The surface this binder covers is the exposed edge of a β-sheet, together with the loops and the mix of nonpolar and charged side chains beside it. The target is a cyclic di-GMP-binding protein from Gammaproteobacteria, possibly just one domain of it, and the binder is a 66-residue miniprotein.

Target sequence: MTLRGFKPSGVIEFGVRSDEVVTQSTLNLQYTPSPSLIPVQSHLKVFLNDQLMGVQTIEKDQLGKPNQLKMAIDPRYITDFNRIRLEFVGHYQNVCENPANSTLWLEVGKGSSLSLTVQKLPLE

Starting binder: GGYRYRISLFFEDDPDIVRIRLIDQDGNVFFYRYDRRTRTLTALDENGERVRRNAHAEYIRPTADR

Predicted complex (target, then binder):
Amino acid sequence: MTLRGFKPSGVIEFGVRSDEVVTQSTLNLQYTPSPSLIPVQSHLKVFLNDQLMGVQTIEKDQLGKPNQLKMAIDPRYITDFNRIRLEFVGHYQNVCENPANSTLWLEVGKGSSLSLTVQKLPLE
Amino acid sequence: GGYRYRISLFFEDDPDIVRIRLIDQDGNVFFYRYDRRTRTLTALDENGERVRRNAHAEYIRPTADR
């Protein structure tokens, strides 16, 4: 999915059964920041159910090429219906930015995944 | 006691398609493709080819109903 200045958010939804408990969750993102972004000022926020899980700052050596992020998703905030929201905050110049600028983007690659460790049955 | 597994949801360009890898507590690996539009779960082999339904399909709930 491509995140842009005029559409900076993407959503990933998943469900968990009522007879299951998630004990560990890891988001694996493959992302490519536009080469035109200002490093450090540009970042990617990750939310689970409106709770901030982390922020990945865009560094200069990441521009224009694929990068990997592994981020722990806190299972205490996981419910039966879940939304992970990716929010791109991008800058390509210091003043007078146009959110529709074609160089203002971050690509989230199809190599991305969500891994869950699940306990099916409760302890007696 | 209890049954534990790891499930990985791989996101496609089509947001209604999810590829799934399930690893059970004995280390057995299963692959699936879920289509959110049809609510159809398809068992796959390691090459992505359709196979007969296999064990643990009842543990696959990659999307909630809207």

None of these binders has been made or tested; every structure and binding effect is a prediction.

At the outset, the binder's first strand pairs with the target's edge strand, making backbone hydrogen bonds from target Ser112 to Lys120. The binder's helix and tail lie near target Arg17 and Glu13. Each trial mutates the best design so far, which we call the incumbent.

## Trial 1: Y3I/L9H

We evaluate Y3I/L9H, and this binder is predicted to bind more weakly than the starting design. Both positions keep their strand pairing, but Ile3 loses the tyrosine's packing against target Lys120 and its hydrogen bond to target Gln119. His9 also puts a polar ring in place of a nonpolar side chain. Either could be responsible.

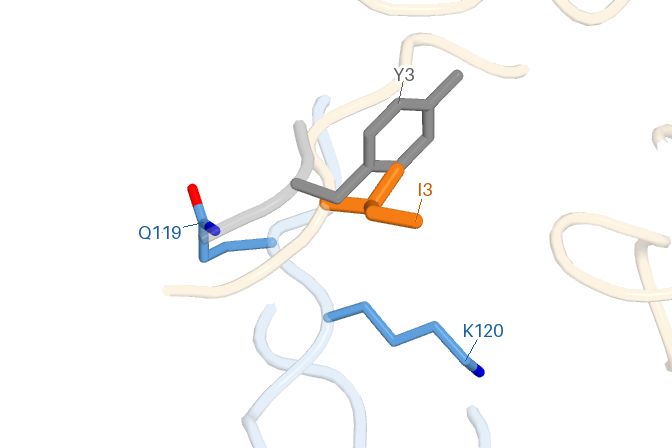
Y3I beside target Gln119 and Lys120, with the old side chain gray, the new one orange and target residues blue. Each close-up shows one of several predicted models, with close polar atoms joined by dashes; the discussion ignores those that don't recur across predictions.

## Trial 2: T63I

Here it is T63I under evaluation, and the result is a tighter predicted binder. Thr63, in the binder's helix, only grazes target Phe14 and Gly15, whereas Ile63 makes a backbone hydrogen bond with Gly15. Binder Glu58 also gains a hydrogen bond to target Arg17. Since the new bond at 63 uses the backbone, isoleucine probably helps by changing how the helix sits. We carry T63I forward.

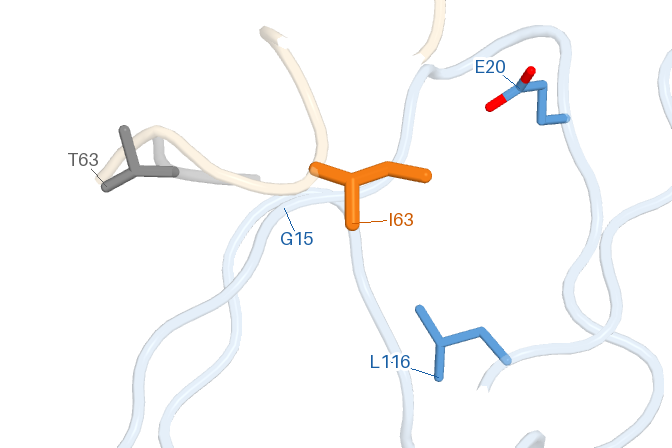
T63I with target Gly15, Glu20 and Leu116, the old binder laid onto the new pose.

## Trial 3: F10L

For F10L, the computed effect on binding is about nil. Phe10, in the first strand, rests against target Ser113, while leucine only brushes Ser112 and Ser113. The ring's contact seems to add little, and the incumbent stays.

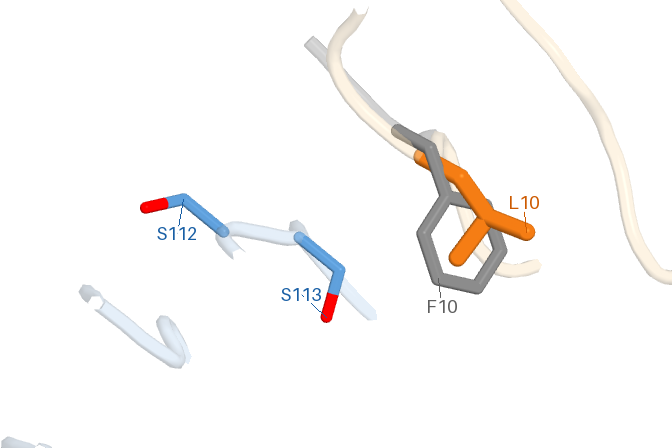
F10L next to target Ser112 and Ser113.

## Trial 4: G1A/R6K/F10A

We class G1A/R6K/F10A as affinity-reducing in the prediction. Binder position 1 hardly meets the target either way, and Lys6 gains packing on target Thr117. Ala10 gives up the packing on target Ser113, and neighboring binder Phe11 loses its packing on target Ser112. Perhaps position 10 needs more bulk than alanine offers, though the mutations cannot be separated.

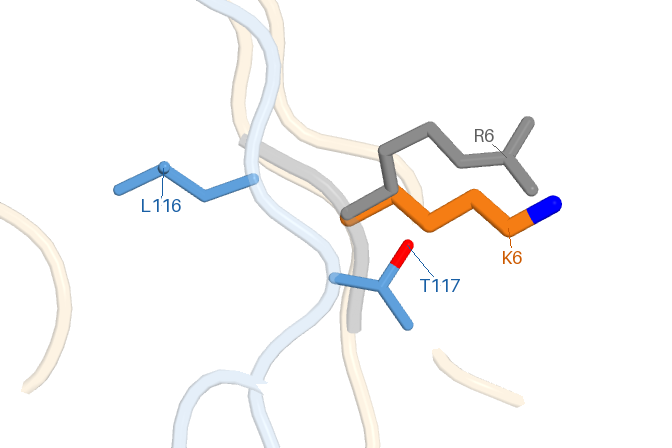
R6K alongside target Leu116 and Thr117.

## Trial 5: L9F/F11L

The L9F/F11L pair compromises predicted affinity. Phe9 adds packing on target Leu116. In the loop after the strand, however, Leu11 trades the phenylalanine's contacts with target Ile12, Ser113 and Leu114 for Met1 and Val108. Binder Ile63 also loses its bond to target Gly15, suggesting that reshaping this nonpolar cluster disturbs the helix too.

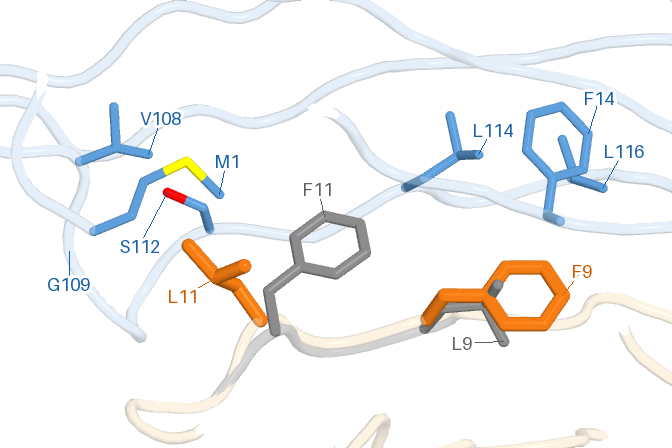
L9F/F11L among target Met1, Phe14, Val108, Ser112, Leu114 and Leu116.

## Trial 6: Y5D/D13N/I63L

The Y5D/D13N/I63L variant's modelled grip is looser than the incumbent's. Binder Tyr5 hydrogen-bonds to target Glu20 and packs against both Glu20 and Val118. Aspartate keeps only the strand pairing and brings a negative charge toward that glutamate, making it the likeliest cause. Asn13 remains peripheral, and Leu63 preserves the bond to target Gly15.

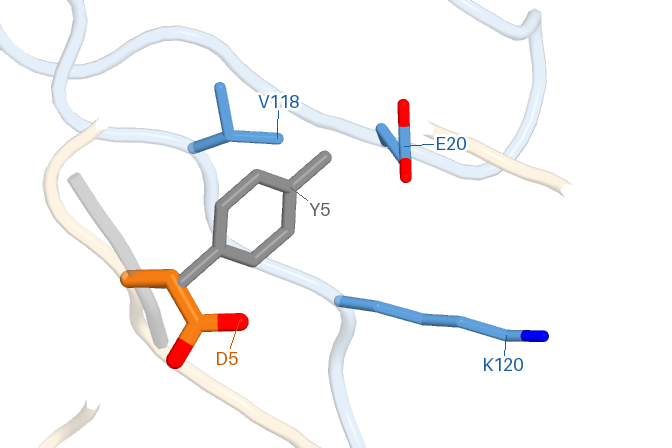
Y5D with target Glu20, Val118 and Lys120.

## Trial 7: L9P/Y59D

We evaluate L9P/Y59D, and predicted binding is far weaker than the incumbent's. Proline has no backbone amide hydrogen, and although Pro9 touches target Ile12, the strand pairing with target Leu114 disappears. So does the pairing of binder Tyr3 with target Lys120. In the helix, Asp59 gains a salt bridge to Lys120 but sits near the like charge of target Glu20. The interrupted strand is probably the larger problem.

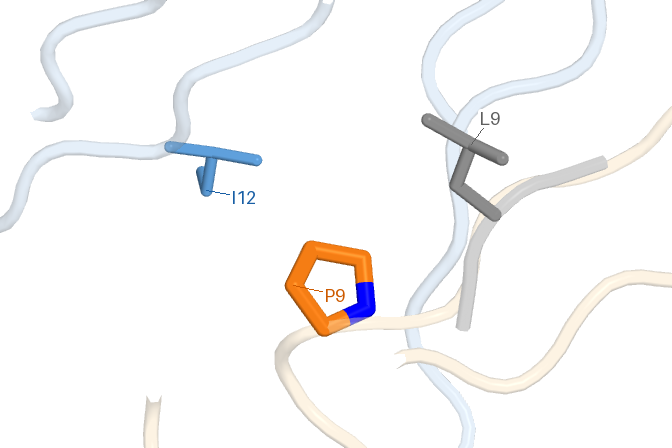
L9P near target Ile12, the old binder laid onto the new pose.

## Trial 8: Y59I/P62S

Now it is Y59I/P62S, which yields a tighter binder in the model. Locally, little changes: Ile59 grazes target Glu20 as tyrosine did, and Ser62 lies against target Arg17 as proline did. The gains appear in the binder's strand, where Leu9 now packs on target Ile12 and Phe14, and Phe10 on target Gly111, though some other contacts lapse. The altered helix may let the strand settle differently. Both mutations join the incumbent.

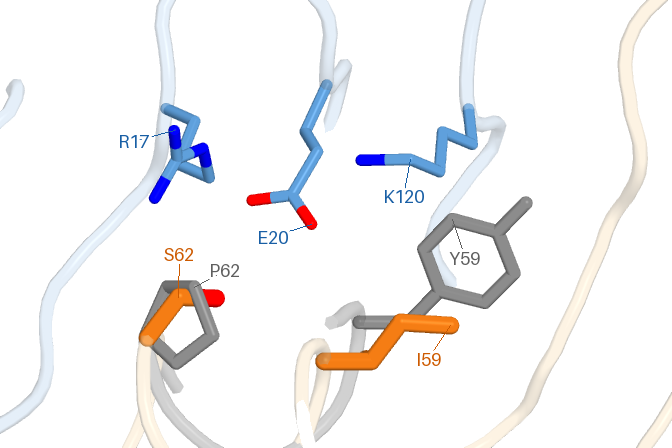
Y59I/P62S with target Arg17, Glu20 and Lys120.

## Trial 9: Y5E/D13M

For Y5E/D13M, the predicted effect is strongly unfavorable. Glu5 loses the tyrosine's hydrogen bond to target Glu20 and its packing on target Val118, again placing an acid near an acid. Binder Asp13 has by now acquired a hydrogen bond to the backbone of target Met1, and Met13 finds no lasting contact to replace it. New salt bridges from binder Glu58 to target Arg17 and Lys120 evidently do not compensate.

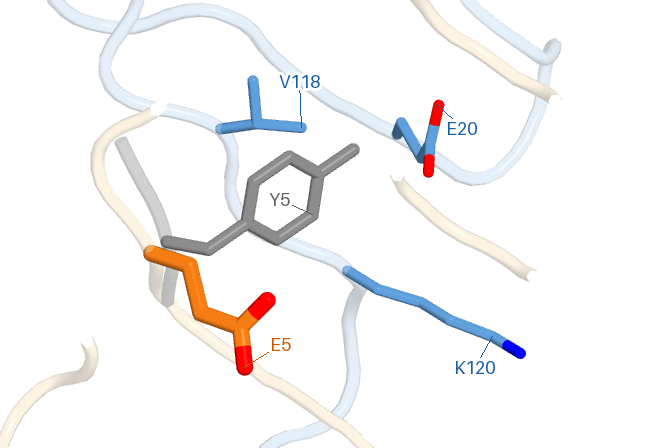
Y5E beside target Glu20, Val118 and Lys120.

## Trial 10: R36N/R53P/A64M

The calculation marks R36N/R53P/A64M as affinity-enhancing. Asn36 actually surrenders the arginine's salt bridge and hydrogen bond to target Glu13. Binder position 53 stays off the interface, and Met64 just reaches Glu13. Elsewhere, binder Tyr5 regains packing on target Glu20, and binder Asp13 forms a salt bridge with target Lys110, albeit near target Glu107. Contacts at the mutated sites do not explain the gain, so the effect may be indirect. All three are carried forward.

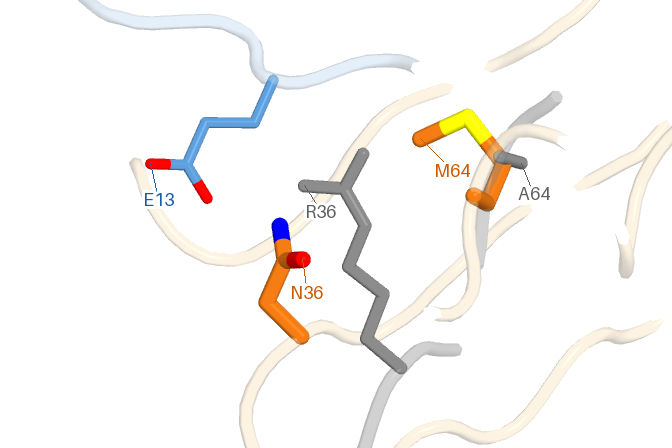
R36N/A64M near target Glu13.

## Trial 11: I7R/S8E/E58R

Introducing I7R/S8E/E58R severely compromises predicted affinity. Arg7 gains a salt bridge to target Glu20 and a hydrogen bond to target Gly15, but gives up isoleucine's packing on target Leu116. Glu8 loses serine's hydrogen bond to target Ser115, and binder position 58 has no steady contact before or after. Binder residues 3 to 5 lose packing as well. A charge in this nonpolar part of the seam plausibly costs more than its salt bridge returns.

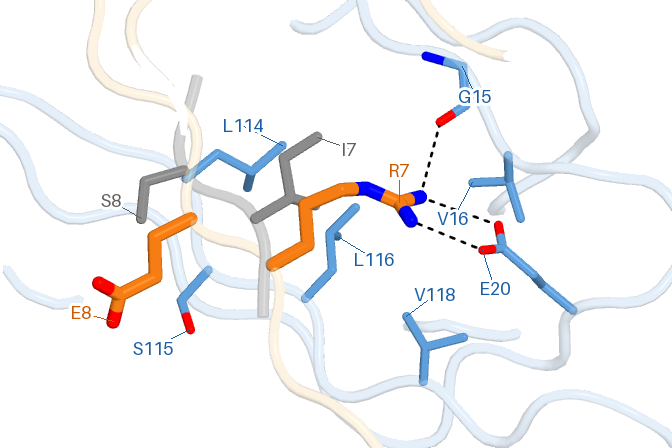
I7R/S8E with target Gly15, Glu20, Leu114, Ser115, Leu116 and Val118.

## Trial 12: R6Q/S8E/F11I

With R6Q/S8E/F11I, the predicted grip is looser than before. In the incumbent, binder Phe11 now reaches a nonpolar pocket lined by target Met1, Ile12, Leu27, Leu29 and Leu86. The shorter isoleucine keeps Met1 and Ile12 but misses the leucines. Glu8 hydrogen-bonds to target Ser113 instead of Ser115, while Gln6 remains marginal. Binder Ile7, Leu9 and Phe10 also lose packing. The underfilled pocket is a likely contributor.

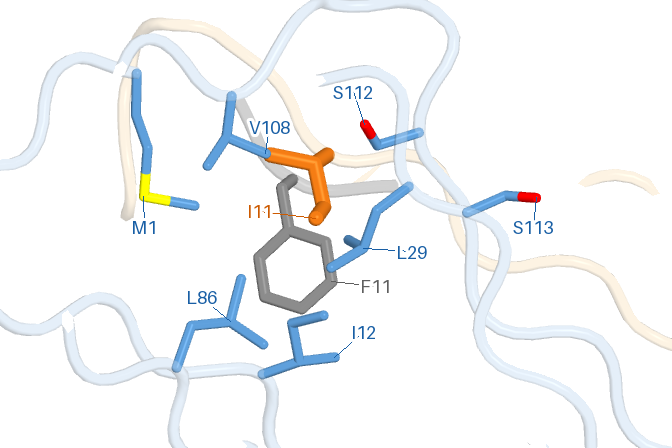
F11I among target Met1, Ile12, Leu29, Leu86, Val108, Ser112 and Ser113.

## Trial 13: I7L/F10Y/E58R

We evaluate I7L/F10Y/E58R, and this binder is expected to bind about as strongly as the incumbent, which stays. Leu7 preserves the packing on target Leu116, Tyr10 preserves that on target Gly111 and Ser113, and Arg58 makes no steady contact. Tolerance of E58R here suggests that the loss in trial 11 came from the strand mutations.

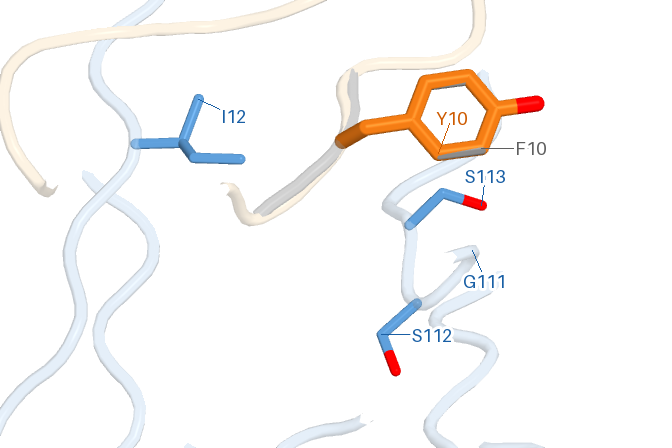
F10Y next to target Ile12, Gly111, Ser112 and Ser113.

## Trial 14: F11M

This time it is F11M alone, and the result is a looser predicted binder. Methionine still touches target Met1, Ile12 and Leu86 and adds Val108, but loses Leu27, Leu29 and Ser113. Binder Leu9 and Val18 also come away from target Ile12. With position 11 isolated, we can infer that being nonpolar is not enough: the broad, rigid ring seems to fit the pocket better, consistent with the leucine and isoleucine variants.

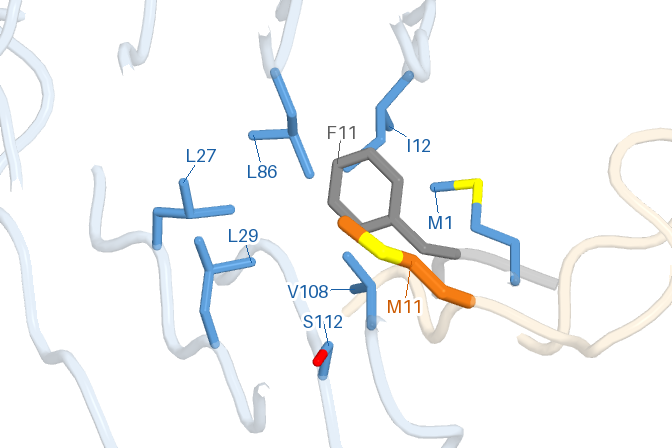
F11M with target Met1, Ile12, Leu27, Leu29, Leu86, Val108 and Ser112.

## Trial 15: Y5Q/F11E/R66L

For Y5Q/F11E/R66L, the computed effect is highly unfavorable. The model cannot place this binder reliably, so we can reason only from what is removed: Tyr5's ring beside target Glu20 and Val118, Phe11's ring in the pocket, and Arg66's contact with target Phe81. Burying glutamate among leucines would be especially costly.

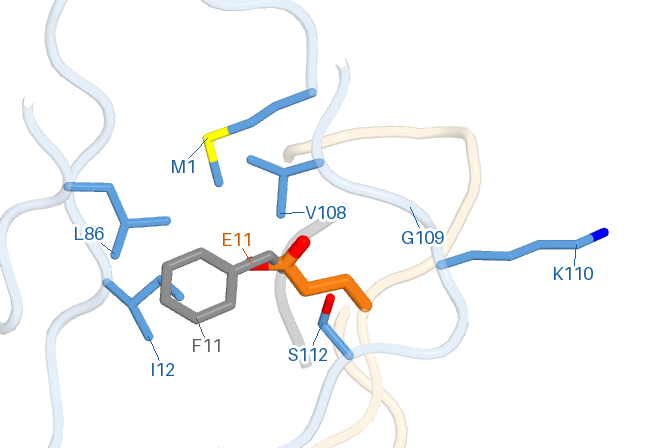
F11E with target Met1, Ile12, Leu86, Val108, Lys110 and Ser112.

## Trial 16: L9A/V18E/R66N

The prediction labels L9A/V18E/R66N sharply affinity-reducing, and again the binding geometry is uncertain. In the incumbent, binder Leu9 covers target Ile12 and Phe14, Val18 from the binder's second strand also covers Ile12, and binder Arg66 rests on target Phe81. Shrinking one nonpolar residue and charging another probably spoils the patch around Ile12, though the tail mutation may contribute.

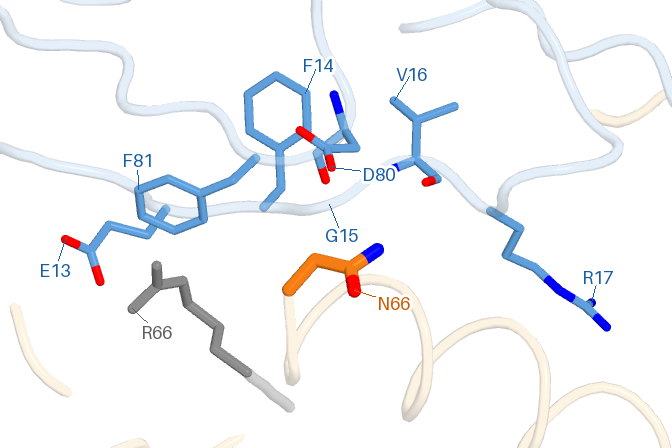
R66N near target Glu13, Gly15, Arg17, Asp80 and Phe81, the variant laid onto the earlier design's pose.

## What the target wants

The best design is the one from trial 10, carrying R36N/R53P/Y59I/P62S/T63I/A64M. It is predicted to bind far better than the starting design, with a confidently modelled interface.

Final binder: GGYRYRISLFFEDDPDIVRIRLIDQDGNVFFYRYDNRTRTLTALDENGERVRPNAHAEIIRSIMDR

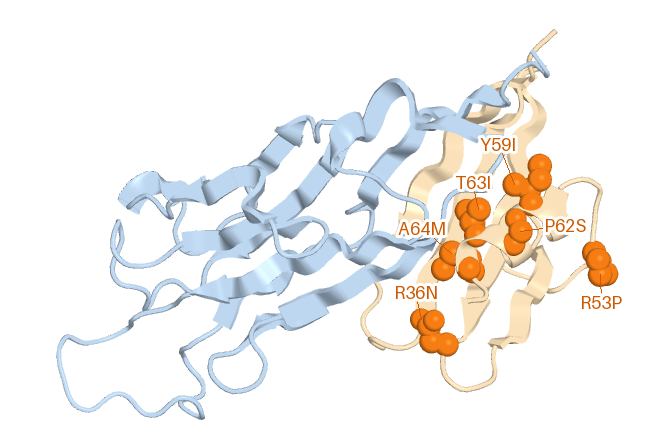
The final complex, with the target pale blue, the binder pale orange and side chains that differ from the start as orange spheres.

The predictions favor an unbroken binder strand paired along target Ser112 to Lys120. The clearest side-chain preference is phenylalanine at binder position 11, filling the pocket around target Ile12 and Leu86. Evidence from combined mutations favors tyrosine at 5 against target Glu20 and Val118, isoleucine or leucine at 7 against target Leu116, and Leu9 and Val18 over target Ile12. It also supports keeping Tyr3 and Ser8, while position 10 accepts phenylalanine, leucine or tyrosine.

The gains come from outside that strand: Ile63 against target Gly15, the Ile59/Ser62 pair, and Asn36, Pro53 and Met64 as a group. The predictions argue against proline in the paired strand, acids at binder position 5, smaller or more flexible replacements for Phe11, and charges on the nonpolar contacts, even when they offer a new salt bridge.